The starting design was a 64-residue minibinder set against an NADPH-dependent FMN reductase-like domain-containing protein from Cytophagales.

Target sequence: MNIAIISASIREGRETHKVSEELCRRLRKQENINPSLIDLKEYALPLFEALYSEENASEATSKLRRYLHEADAMIFVSPEYNGSYTAALKNMTDGFSKAHFSGKPIGVVSVSSGSLGGMRAAQLMQQLVLALRGYPIPQMLLVPDVDQKFSDEGELLDQAFGKNIALFLEQFLWFTEAITAKKQQEKELIS

Starting binder sequence: GFFDDLFAQLDSEPAQFAFFLFKKIFDQNNFDEDDPRVQEDFVDEVYEYADQYFPGFDSRDFRR

Predicted complex (target, then binder):
């Protein structure tokens, strides 16, 4: 199964990307799971004015389009800025047609230096997933106290929090496997 | 406990709606409900949401 992890912080000194890397590292250990870490800082997507054209697309935009198209499921990872997810995440989801997201399981991960891990951002990302016609995962991952969660090298320091990550990934993969199996079953019935 | 006492003192529909929304998220995520910082931040989340999304609501009229 192909899983696109959207790392939606683009600022210098971002801690959110460490969360995205941890999710990717854990998913790479799973049999038959092929995660792709999509760092929006590296893609330099133009500010949305219209859907990104396939004609004369930059190499970066074409690569991102392939990852989104090929993904069986996605994870949105965003810090909470002004009670919401990032402008970068919104920009990416506005730039590609809903067909890239529709009918896919999409888990949400919010990140904050505060004690609750960005509850408003998490709630708004679930609404975004619904607007894209994705399948939101009821189990979200809220990452509190992020400035103290990871070493400078990106290692998880809060070992107890590893259980929260494991629960999120367990529920996300269970749902993704169910949807993927159903789509395969329908494909076989048609053929 | 803390959540029952908080809900009992909420006397507006916007704050009550925000409470239920965030209580569900809270319960899924292994937060320490006895930590005073967590409790204070939860109250802030409830009122920040109500302030942001309900026209005419101002949490300063209801807090303290």

The binder met its target with its second and third helices and the loop between them. Helix 2 and the loop laid I25, F26 and F31 over a greasy patch formed by the target's L116, M119, M140 and L142. Helix 3 supplied charged side chains, which reached the target's S115, R120 and D145. All structures and binding effects described here came from computer predictions, and none was measured.

## Variant 1: F42V

Carrying F42V, the binder was predicted to be weaker than its parent, the starting design. F42, in helix 3, had rested against the target's L116, and with valine there the complex had no reliable modelled arrangement. Valine is much shorter and less comfortable in a helix, so either lost reach or a less stable helix could have been responsible.

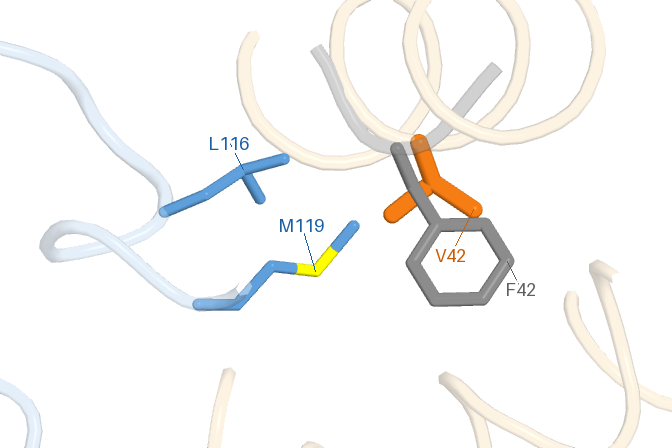
F42V beside the target's L116 and M119, with the old side chain in gray, the new one in orange and target residues in blue. Only one of the repeated predictions is pictured each time, with dashes for its possible hydrogen bonds; the discussion ignores those that don't recur across predictions.

## Variant 2: F22A

Against the parent, F22A came out stronger in the prediction. The helix 2 phenylalanine had leaned on the target's M119 and R120, whereas alanine only grazed M119. Nearby, the binder's I25 gained contact with Q123, and its E45 settled against L116 and M119, although L21 left Q123 and Q28 lost a hydrogen bond to the P138 backbone. The bulky ring may have kept its neighbors from seating closely. F22A became the new parent.

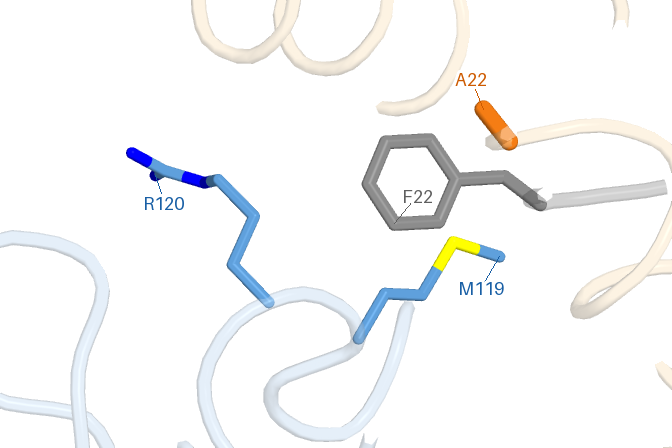
F22A near the target's M119 and R120.

## Variant 3: F26A

After F26A, the computed affinity for the target was far lower. F26 sat one helical turn beyond position 22, covering the target's L116 and M119, and without its ring the binder could not be placed with confidence. The same mutation had now given opposite results a turn apart, suggesting that this ring filled hydrophobic space that its neighbors could not.

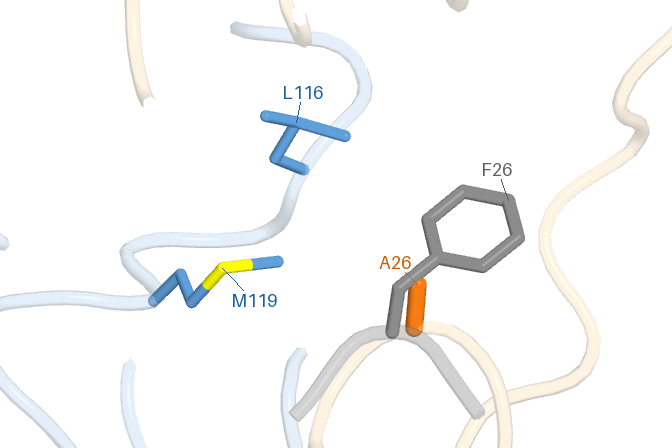
F26A with the target's L116 and M119.

## Variant 4: Y49N

The predicted outcome of Y49N was a loss in binding. Y49, in helix 3, had lain along the target's R120 and Q123 and hydrogen-bonded to the latter. The variant had no dependable docked position. Asparagine can form hydrogen bonds too, but it probably lacked the length and nonpolar surface to cover this part of the target helix.

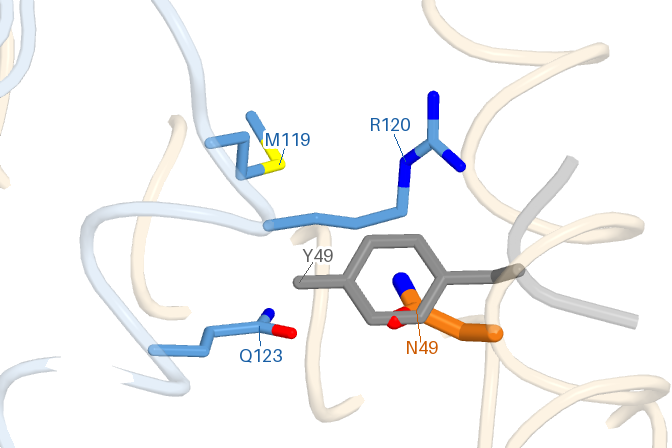
Y49N alongside the target's M119, R120 and Q123.

## Variant 5: Q52Y

Introducing Q52Y decreased the predicted affinity. In the parent, this helix 3 glutamine hydrogen-bonded to the target's R120 and to the backbone of G83. With tyrosine, the placement of the binder became uncertain. A slim, flexible amide can bridge such partners, and a rigid ring tipped with a hydroxyl presumably could not match that geometry.

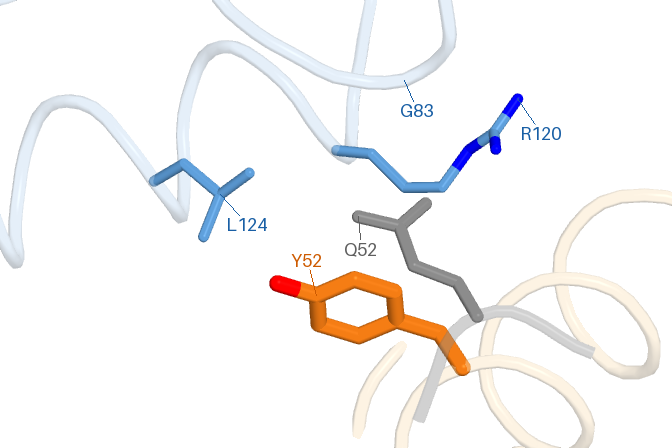
Q52Y among the target's G83, R120 and L124.

## Variant 6: N29F

With N29F, the binder was expected to be much weaker than the parent. N29 sat in the loop after helix 2, touching L142 on a target strand. Phenylalanine might seem a natural partner for leucine, yet no convincing complex emerged. The edge of a strand also exposes polar backbone groups, which a ring could cover without satisfying.

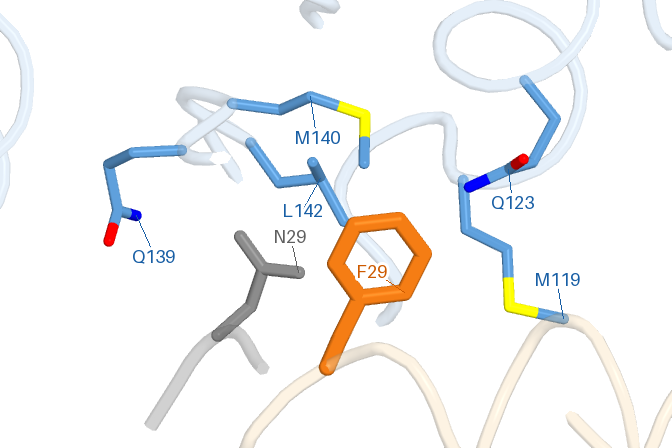
N29F near the target's M119, Q123, Q139, M140 and L142.

## Variant 7: N29L

N29L likewise compared as far weaker in the modelling. Leucine is close to asparagine in size and shape, but it failed to preserve a well-defined fit against the target's L142. That made bulk alone an unlikely explanation at position 29 and pointed to a need for a polar side chain.

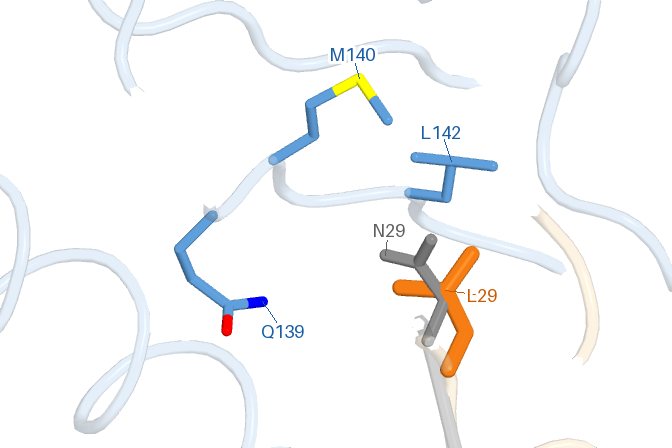
N29L beside the target's Q139, M140 and L142.

## Variant 8: Y49I

After Y49I, the predicted affinity was lower. The tyrosine's contacts with the target's R120 and Q123 gave way to an unresolved binding mode. Isoleucine offered nonpolar surface, but it is short and branches next to the backbone, so it may have had neither the reach nor the shape for this site.

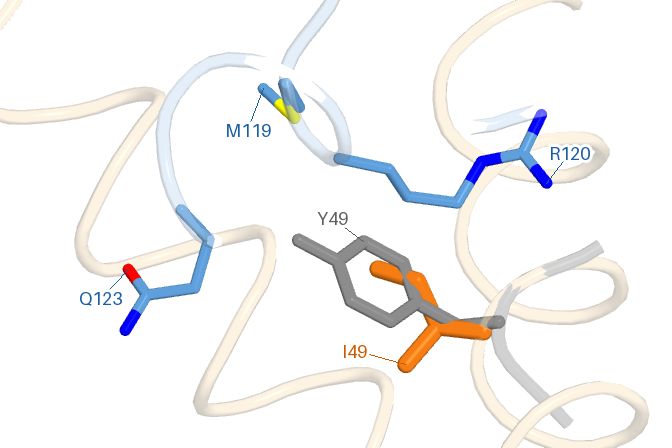
Y49I facing the target's M119, R120 and Q123.

## Variant 9: D41V

D41V brought a large loss in computed binding. D41, in helix 3, had hydrogen-bonded to both the backbone and side chain of the target's S115 while touching L116. Valine has no side-chain atoms that can make those bonds, and the variant found no trustworthy position on the target. The aspartate probably anchored the binder to this target loop.

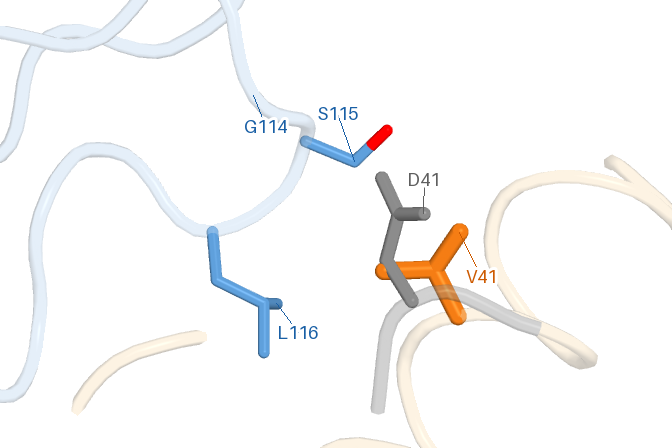
D41V next to the target's G114, S115 and L116.

## Variant 10: N29Q

Introducing N29Q increased the modelled affinity. Glutamine kept the contact that asparagine had made with the target's L142 and added hydrogen bonds to the backbone of M140 and L142. Next door, the binder's Q28 bonded to the P138 and M140 backbone and nestled against Q139, while I25 lost touch with Q123.

One extra methylene apparently carried the amide far enough to pair with the target's backbone, something neither phenylalanine nor leucine could do with its side chain. The parent was now F22A/N29Q.

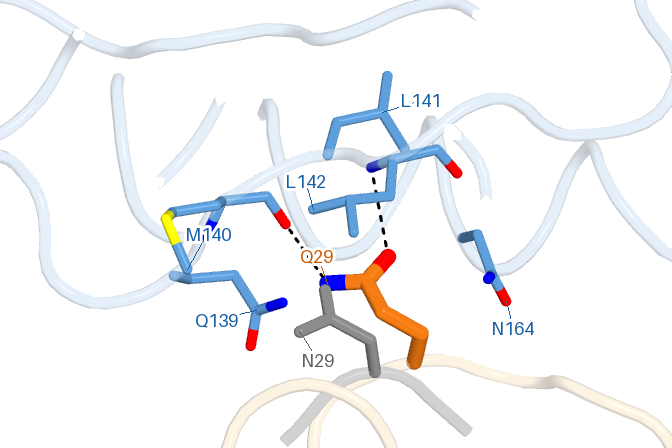
N29Q with the target's Q139, M140, L141, L142 and N164.

## Variant 11: R37D

Carrying R37D, the binder was predicted to bind far more weakly. R37, in helix 3, had lain against the target's S115 and formed a salt bridge with D145. Aspartate lost the bridge and hardly reached S115. A new contact between the binder's E45 and R120 did not compensate. The mutation both shortened the side chain and reversed its charge, so either change could have mattered.

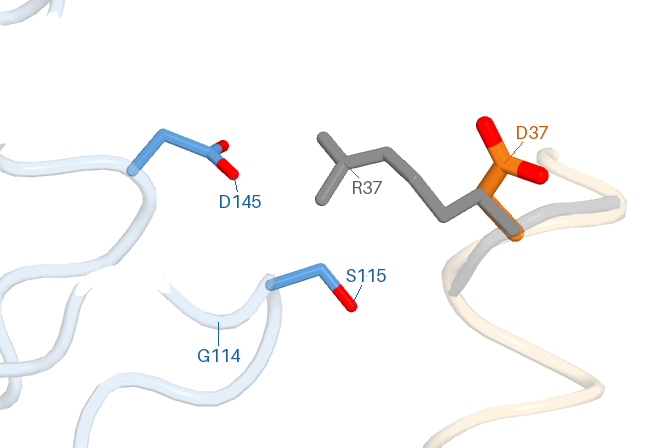
R37D near the target's G114, S115 and D145.

## Variant 12: E45D

Set against the parent, E45D was much weaker by prediction. E45, in helix 3, had formed a salt bridge with the target's R120 and rested on L116 and M119, despite sitting near the like-charged E80. Aspartate kept the bridge but lost the nonpolar contacts. The binder's Q52 also lost its hydrogen bonds to G83 and R120, though R37 gained a backbone bond to S115. Charge alone was not enough, and glutamate's extra length seemed to matter.

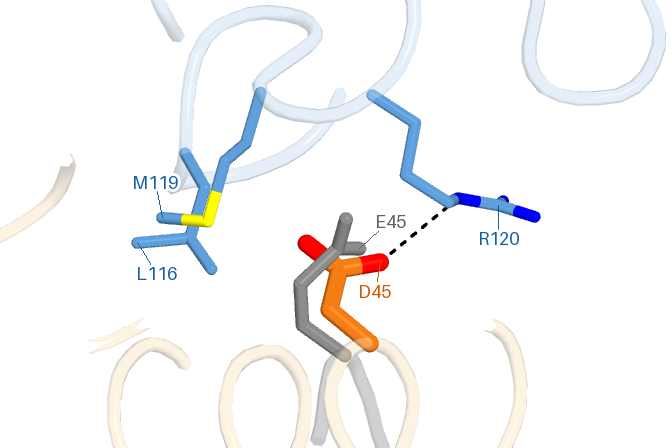
E45D with the target's L116, M119 and R120.

## Variant 13: R37Q

After R37Q, the expected affinity fell sharply. Glutamine made no salt bridge with the target's D145 and only brushed S115, and the binder's Y49 lost a hydrogen bond it had been making to the M119 backbone. Since a neutral residue also fared badly, repulsion was probably not the whole story for R37D. Both results suggested a need for arginine's reach and positive charge.

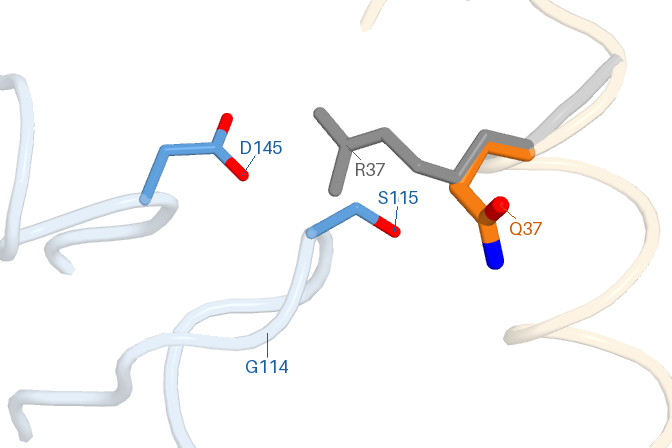
R37Q beside the target's G114, S115 and D145.

## Variant 14: Y49M

The outcome of Y49M was a large improvement in predicted binding. In this parent, Y49 touched the target's M119 and R120 and hydrogen-bonded to the M119 backbone. Methionine gave up the bond but stayed against both residues, and the binder's I25 regained contact with Q123.

Alongside the asparagine and isoleucine results, this suggested that position 49 needed length and nonpolar surface more than a hydrogen bond. An unbranched, flexible chain may have followed the target surface better than a flat ring. The parent became F22A/N29Q/Y49M.

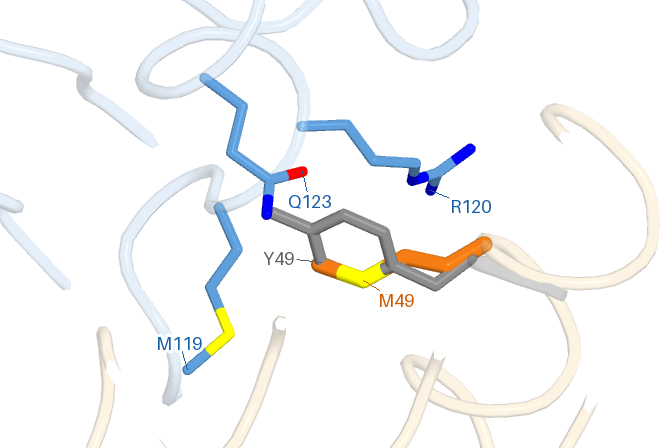
Y49M against the target's M119, R120 and Q123.

## Variant 15: D27E

Introducing D27E lowered the computed affinity. Neither aspartate nor glutamate at this helix 2 position made a lasting contact with the target, so the contacts did not explain the loss.

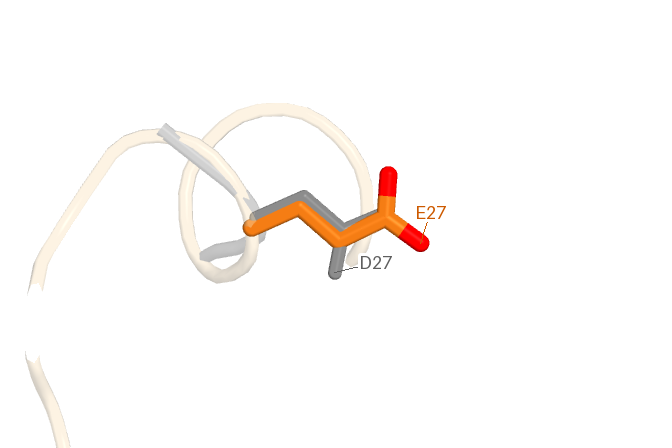
D27E on the binder, with no target residue close enough to be drawn.

## Variant 16: E48F

With E48F, the binder was predicted to be far weaker than its parent. E48, in helix 3, had lain along the target's R120 and formed a salt bridge with it. Phenylalanine still touched the arginine but could not pair with its charge. The binder's E45 gained contact with R120, while Q52 lost its hydrogen bonds to G83 and R120. The ring seemed to disturb the whole polar network around this arginine.

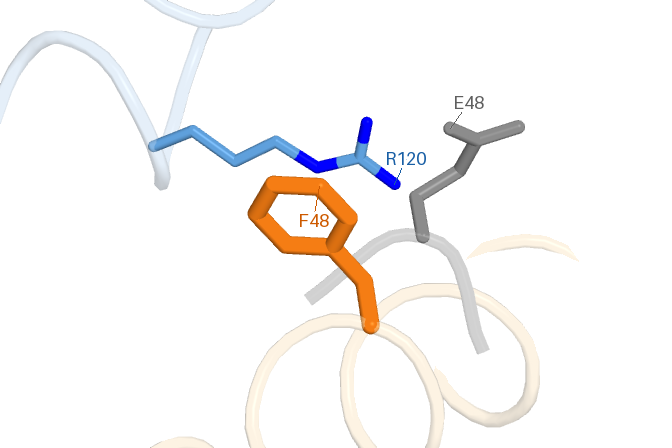
E48F next to the target's R120.

## What the target wanted

The best design was F22A/N29Q/Y49M, with a confidently modelled interface and much stronger predicted binding than the starting design.

Final binder sequence: GFFDDLFAQLDSEPAQFAFFLAKKIFDQQNFDEDDPRVQEDFVDEVYEMADQYFPGFDSRDFRR

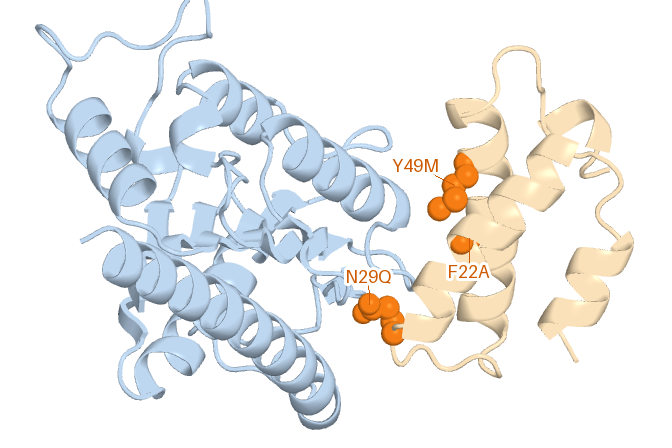
The final complex, with the target in pale blue, the binder in pale orange and the side chains that differ from the start as orange spheres.

The predictions favored a hydrophobic center, with the binder's I25, F26 and F31 covering the target's L116, M119, M140, L142 and P144, although of these only F26 was tested. They also favored keeping the ring at 42, a small side chain at 22, and long, flexible methionine at 49 against M119 and R120.

Around that center, they favored polar side chains of the right length. The binder's Q28 and Q29 paired with the target backbone from P138 to L142, D41 held S115, and R37 reached D145. E45, E48 and Q52 surrounded the target's R120, while the untested Y53 bonded to Q123.

The predictions argued against hydrophobic replacements at 29, 41 and 48, a ring at 52, and shorter side chains at 26, 37, 42 and 45. Position 49 did poorly with asparagine or isoleucine, and even the conservative D27E, which made no steady target contact, carried a predicted cost.